User: A lone tryptophan stands out in the binding site on this target, an archaeal Roadblock/LAMTOR2 domain-containing protein.

Target: MLQRMLAGLCRLDGVEHAMLLDESCQLIASVGQEGIFAPAEQATQMIHAAQETAHALGLGLVYEVWCEGESRMVVDAVASNRTVVLTGQGGRLARWRHALDRDRQILATTPRM

Starting minibinder, 67 residues: NNVERLQNIAWKDRALIVFIYRQIVDGELVQYVVEIFVDPQNRAEIVARRSDGVPVDLELLREVWTR

Predicted complex (target, then binder):
């Protein structure tokens, strides 16, 4: 079930990889093509930077992080113990964000099996 | 050092990175948007806003980020 949902996100235009991380940024599941770089490590670094900023300035909980450059990364904290990460190139950021918002409840609660 | 962390993430030159945070303040949802512009000189330009219009201390934000 969870793998099928990630596969659905990979069908969004431009998405090359979809990952689900736990509260310790450990990889729970992933779908997509394998890159030379380790997308989970890059997502972890981005999440930690956002968390450190929130802690230092009292900004509350990280809700979403995105990076827009040569490629795109979108990080969505769908639950306290689950973070979805999409990486890729092309497509539209707004489409990725909308799909994650639409599926948030299901992504947050779907069993790992 | 968050600047070094972002450099490791962004292999290419320029990127816009956005952090979105949410918290409840006095019963109301407040959203913060922090925007970080990364360039080839590894200089971060940082701006931020709150959904309730209260100013964000940009000098403190930059200090936290560049240490």
């Amino acid at each position: 079930m969870l793998q099928r949902m990630l596969a659905g996100l990979c069908r969004l235009d431009g998405v090359e990889h979809a990952m689900l991380l736990d509260e310790s940024c450990q990889l729970i599941a992933s779908v997509g093509q394998e890159g030379i770089f380790a997308p989970a490590e890059q997502a972890t670094q981005m999440i930690h930077a956002a968390q450190e900023t929130a802690h230092a300035l009292g900004l509350g909980l990280v809700y979403e992080v995105w990076c827009e450059g040569e490629s795109r990364m979108v990080v969505d904290a769908v639950a306290s113990n689950r973070t979805v990460v999409l990486t890729g190139q092309g497509g539209r950021l707004a489409r990725w964000r909308h799909a994650l918002d639409r599926d948030r409840q299901i992504l947050a609660t779907t069993p790992r099996m | 050092n968050n600047v070094e962390r972002l450099q490791n993430i962004a292999w290419k030159d320029r990127a816009l990175i956005v952090f979105i945070y949410r918290q409840i303040v006095d019963g109301e949802l407040v959203q913060y948007v922090v925007e970080i512009f990364v360039d080839p000189q590894n200089r971060a330009e940082i701006v931020a806003r709150r959904s309730d219009g209260v100013p964000v201390d940009l000098e403190l934000l930059r200090e936290v980020w560049t240490r």

How do they fit together?

Reply: Every structure and binding outcome here is computed, with none measured. The binder's first strand pairs with the target strand carrying that tryptophan, W66. Binder F19 and Y21 reach toward a target helix around A50, the binder's first helix lies by target M46 and A49, and its second covers target L57. Each mutant is made from the template, meaning the best binder so far, and compared with it.

User: Is it true that F19W/Y21I/R22F would leave predicted binding unaffected?

Reply: No, it drops. Binder Y21 hydrogen-bonds to the backbone of target A50 and touches target T53 and A54, all beyond isoleucine's reach. Binder W19 adds contact with target T53, while F22 keeps the arginine's contacts. An underfilled pocket is plausible, though no mutation is isolated.

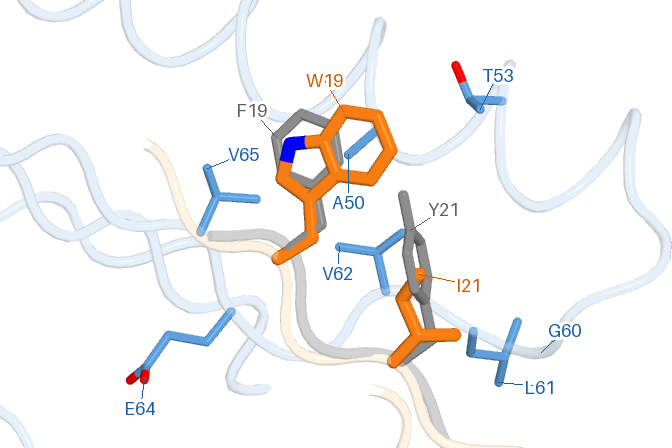
Y21I and F19W near target A50, T53, V62 and V65, with old side chains gray, new ones orange and target residues blue. The close-ups each come from a single predicted structure, whose polar contacts are dashed; the text follows the consensus of the predictions, so the two can differ.

User: In what direction, if any, would K12S/L16I move binding?

Reply: Upward, by prediction, so this becomes the template. Binder K12 only grazes target E70, whereas serine rests against target G69. Binder I16 keeps the backbone bond to target E68 but loses leucine's contact with target W66. A small residue may fit this target loop better, but either mutation could be responsible.

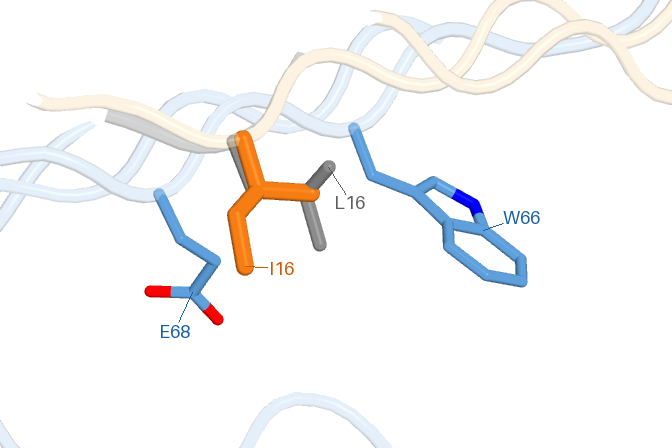
L16I beside target W66 and E68.

User: Is V18L/I20N predicted to be worse at binding than the template?

Reply: Yes, worse. The strand's backbone bonds survive, and binder L18 meets target W66 as valine does. Binder N20, however, gives up isoleucine's packing against target Y63 and W66. A polar amide probably covers these aromatic rings poorly.

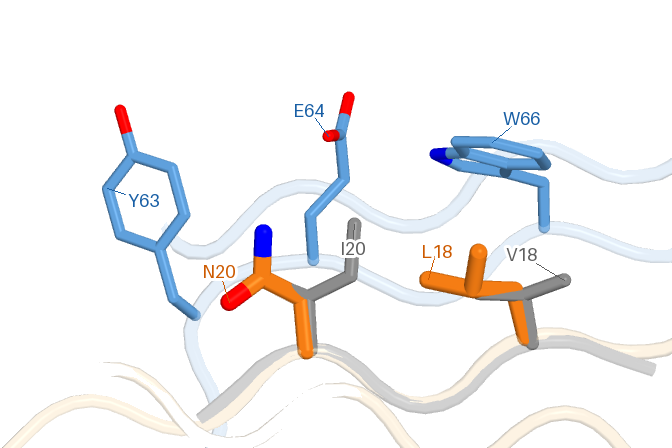
I20N and V18L opposite target Y63, E64 and W66.

User: Does W11G/V47R/W65L improve the computed affinity?

Reply: Yes, it improves, and all three mutations carry forward. Glycine loses the tryptophan's contact with target Q42, binder L65 loses a hydrogen bond to target T53, and position 47 has no steady contact either way. Elsewhere, binder A10 gains a backbone bond with target E70, and binder N2 replaces R5 as the partner of target E52. Removing bulky rings may let the binder settle differently.

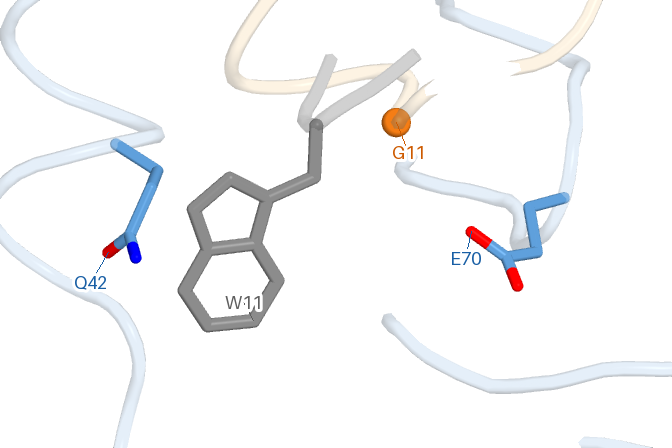
W11G near target Q42 and E70.

User: Does N2S/F19Y weaken or strengthen the modelled association?

Reply: It weakens it greatly. Serine loses binder N2's contact with target A49 and hydrogen bond to target E52. Binder Y19 stays among target A49, A50 and V65 and also reaches T53. Burying a hydroxyl in these largely nonpolar surroundings could be costly, though this pair alone cannot separate the causes.

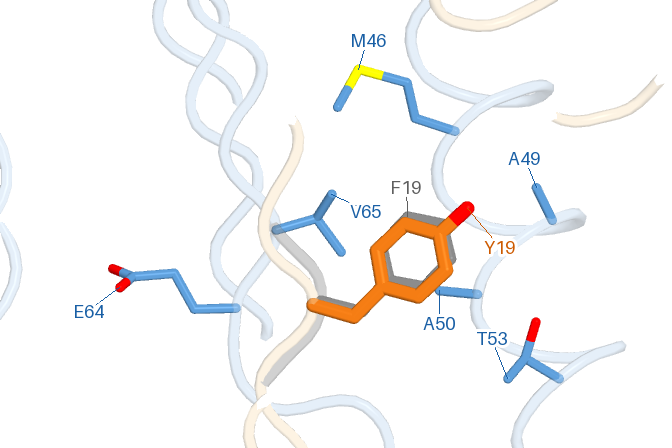
F19Y among target A49, A50, T53 and V65.

User: Is V34E/L60Y expected to be a stronger binder than the template?

Reply: No, far weaker. Binder position 34 trades a glancing contact with target L59 for one with T53, and binder Y60 keeps target L57 while adding A56. The contacts don't explain the drop, though a partly buried charge or a crowded ring might.

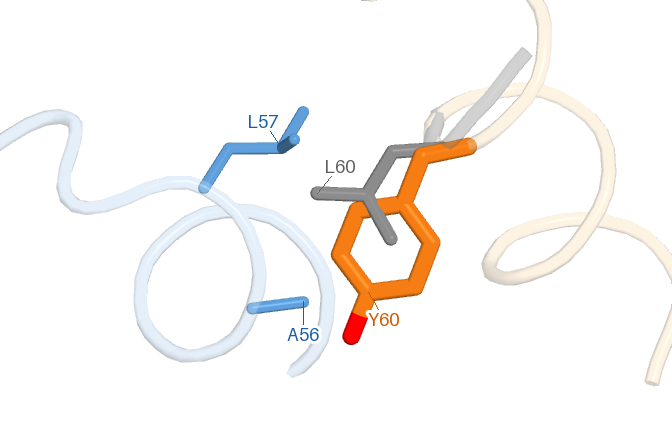
L60Y beside target A56 and L57.

User: Would D13G/L61P leave binding unaffected?

Reply: No, predicted binding falls. Glycine removes a like charge near target E70 and forms a backbone bond to it, which looks helpful. Proline, though, nearly loses binder L61's contact with target L57 and may distort the second helix, since it cannot donate a backbone hydrogen bond.

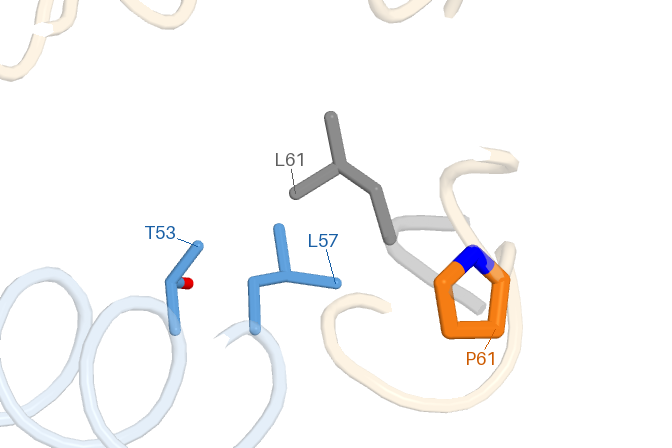
L61P near target T53 and L57.

User: Which way, if any, would A15S/D57T move binding?

Reply: Downward, in the prediction. Before and after, binder position 15 only brushes target E68 and G69, and position 57 brushes target L57. The effect may be indirect, as binder Y21 loses target T53 and binder Q23 loses its bond to the backbone of target L59.

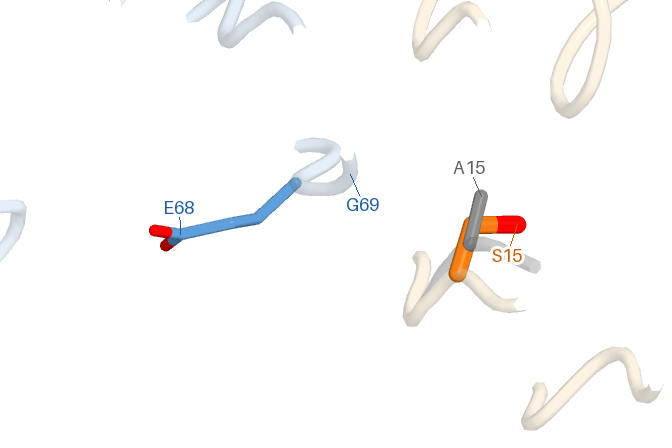
A15S beside target E68 and G69.

User: Is S12Y/R22L worse at binding than the template, as modelled?

Reply: Yes, far worse, and the binder sits in a different pose. Where serine skims target E70, tyrosine meets target Q42, C67, M73 and their neighbours. Binder L22 loses the arginine's backbone bond to target L61 and its contact with target Y63. The new contacts seem to come at the expense of strand pairing.

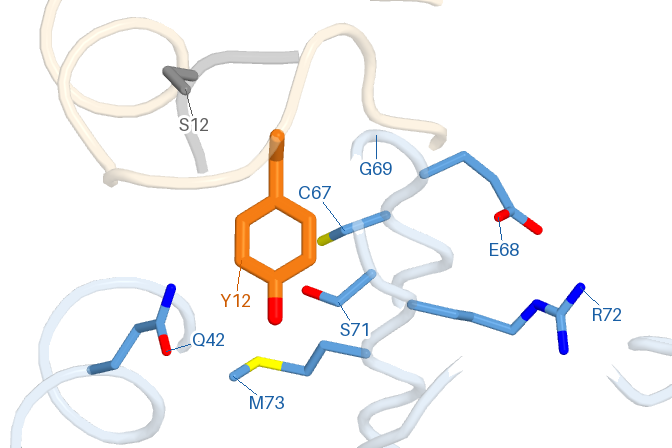
S12Y near target Q42, C67, S71 and M73, with the old binder laid onto the new pose.

User: Can you tell me whether Y21V/R22Y improves predicted affinity?

Reply: It drops sharply. Valine keeps target A54, L59 and V62 but loses A50, T53 and L61, along with the tyrosine's hydrogen bond. Binder Y22 preserves the arginine's contacts, so the shortened side chain at 21 is the likelier cause.

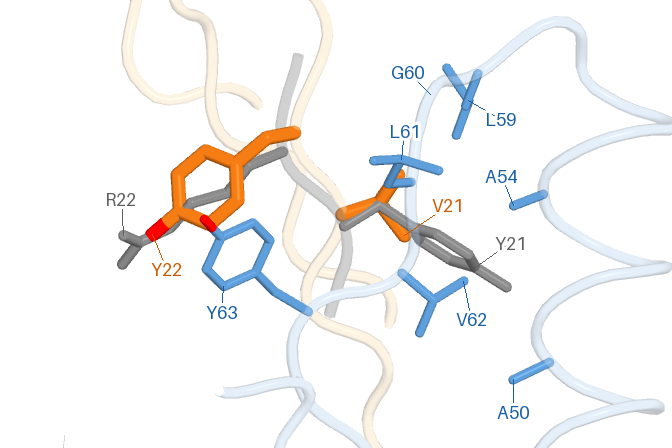
Y21V and R22Y near target A50, A54, L59, L61 and Y63.

User: Does Q23M/L60Y/L65V strengthen or weaken the association?

Reply: It is predicted to weaken it, and the binder shifts. Methionine cannot make binder Q23's hydrogen bonds to the backbone of target G58 and G58's neighbour L59, and binder Y60 loses target L57. Binder V65 swaps a faint touch on target T53 for contact with L59, apparently too little compensation.

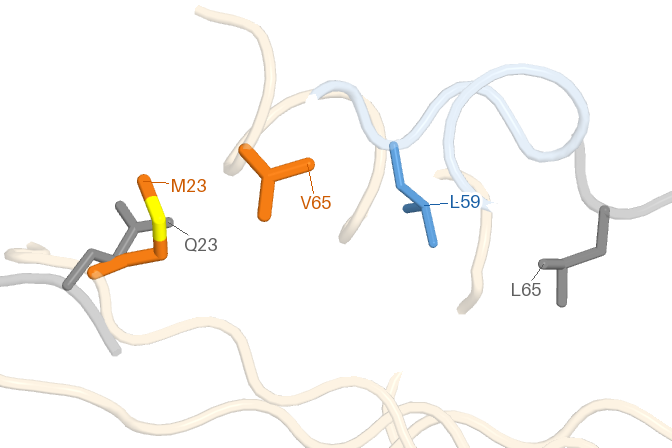
Q23M and L65V near target L59, with the old binder laid onto the new pose.

User: Is V18L/F19M a stronger predicted binder than the template?

Reply: No, weaker. Binder L18 retains valine's contacts with target W66. Methionine keeps target V65 but leaves A49 and A50 for A54 and V62 as the binder moves. A flexible chain may fit against the target helix less well than a flat ring, though V18L could contribute.

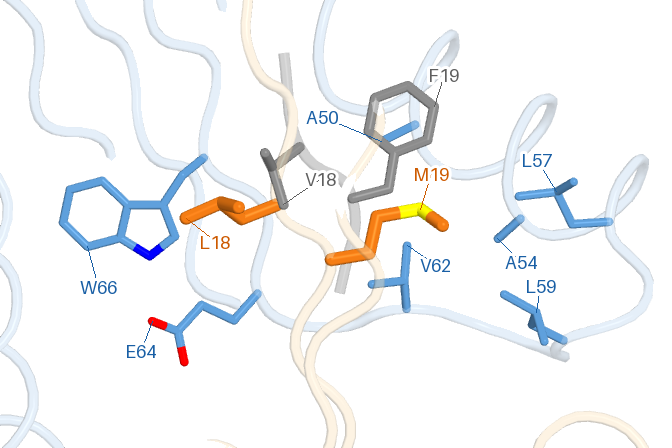
F19M and V18L near target A50, A54, V62 and W66.

User: Is it true that A10L/R14K/Y32A would leave computed binding unaffected?

Reply: Yes, essentially, and the template stays. Binder L10 keeps target C67 but loses the backbone bond with target E70, position 14 remains peripheral, and binder A32 still reaches target L59. The ring at 32 appears dispensable, unless opposing effects cancel.

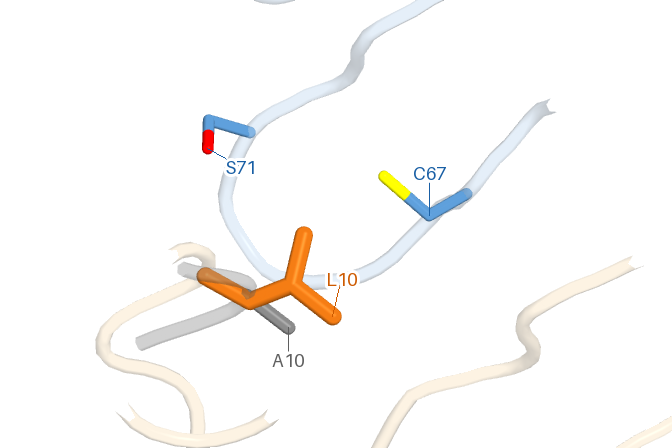
A10L beside target C67 and S71.

User: In what direction, if any, would N2S/Y21F move predicted binding?

Reply: It stays about level, so the template is unchanged. Serine loses target A49 and E52. Phenylalanine loses the hydrogen bond to target A50 but keeps all the tyrosine's packing, suggesting that the ring matters more than the hydroxyl. Tolerance of N2S here also points to F19Y as the main liability in N2S/F19Y.

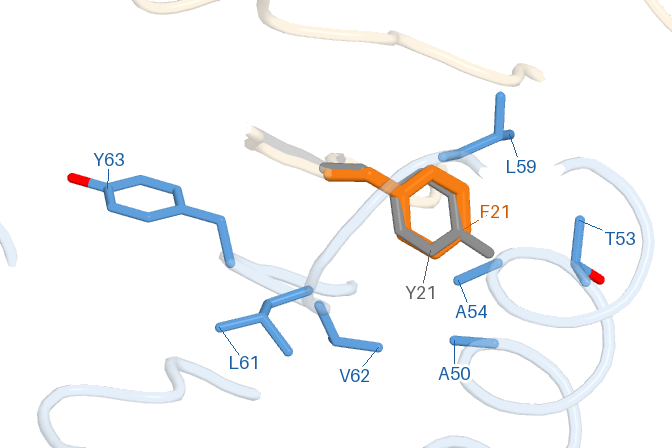
Y21F among target A50, T53, A54, L59, L61 and V62.

User: Is I16T/Y32V expected to bind worse than the template?

Reply: No, better, and it becomes the template. Threonine keeps isoleucine's contact with target W66 and backbone bond to target E68, while valine meets target L59 as tyrosine does. The contacts offer little explanation. Both new residues are beta-branched, which generally suits strands, and threonine may better suit the polar surroundings of target E68.

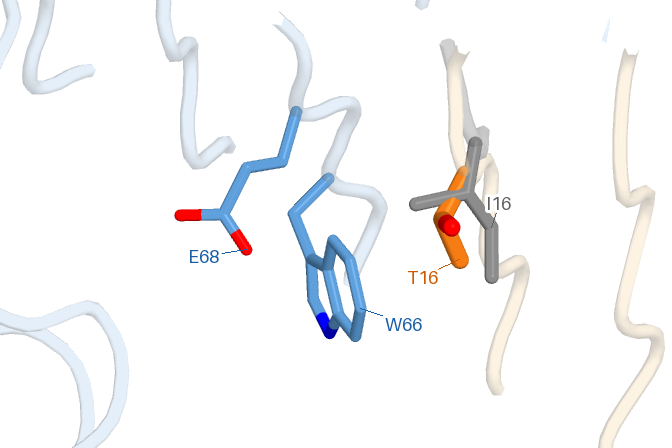
I16T beside target W66 and E68.

User: Does Y21T/R22L/V34N improve the modelled affinity?

Reply: No, it falls a long way. Threonine bonds to the backbone of target L59 instead of A50 and no longer reaches A50 or A54. Binder L22 keeps its backbone pairing, and N34 draws closer to target L59. Losing the ring at 21 again looks costly, although every such mutant also replaces binder R22.

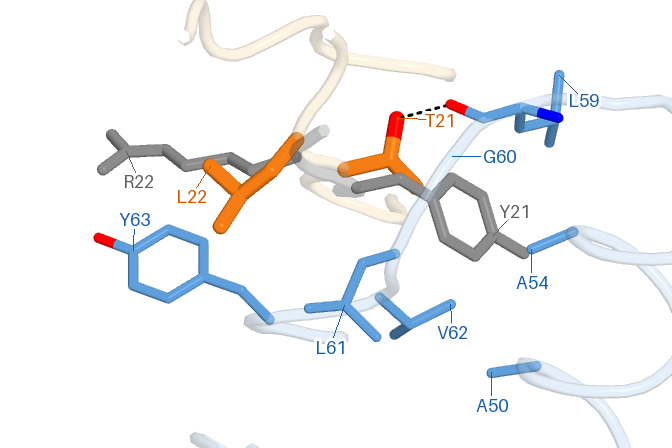
Y21T and R22L near target A50, A54, L59, L61 and Y63.

User: Does L6W/I9H/R67H weaken or strengthen the predicted association?

Reply: It weakens it. Binder W6 touches target M46 as leucine does. Binder H9 gains a hydrogen bond to target Q45 but loses isoleucine's contacts with target C67 and M73, and binder H67 loses the arginine's salt bridge to target E52. Either loss could contribute.

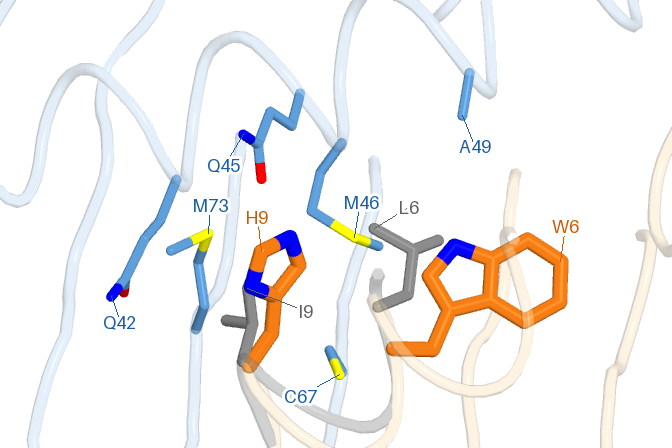
I9H and L6W near target Q42, Q45, M46, C67 and M73.

User: Which design ranks best overall?

Reply: The one carrying W11G/K12S/L16T/Y32V/V47R/W65L, which is predicted to bind far better than the start and has a confidently modelled interface.

Its sequence: NNVERLQNIAGSDRATIVFIYRQIVDGELVQVVVEIFVDPQNRAEIRARRSDGVPVDLELLREVLTR

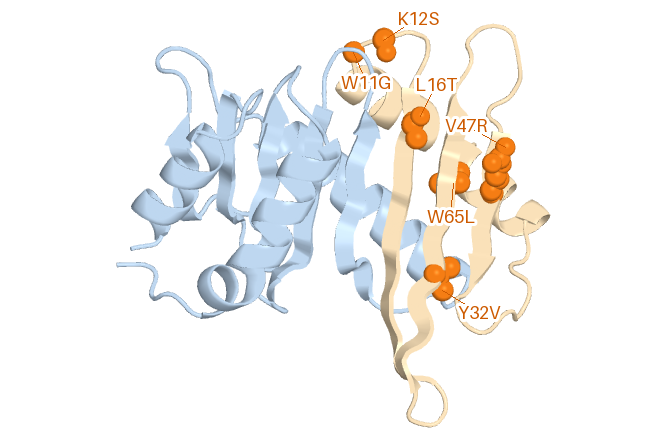
The final complex, with the target pale blue, the binder pale orange and side chains that differ from the start as orange spheres.

User: What does this target want from a binder?

Reply: The predictions favor a binder strand, positions 16 to 22, whose backbone pairs with target L61 through E68. They favor phenylalanine at 19 against target A49, A50 and V65, and tyrosine or phenylalanine at 21 between the target's helix and strand. On the strand's other face, binder V18, I20 and R22 cover target W66 and Y63, while the amide of binder Q23 bonds to the target loop at G58 and L59.

On the flanks, the favored design puts aliphatic side chains on nonpolar patches: binder I9 against target M46, C67 and M73, and binder L60, L61 and V64 around target L57. Binder R67 offers a positive charge to target E52. Smaller residues at binder positions 11, 12, 16, 32 and 65 accompany the gains.

The predictions disfavor short side chains at 21, replacing F19 or R22, a polar residue at 20, bulk at 12 or 60, and proline in the second helix. Because the mutations come in groups, each of these preferences remains an inference.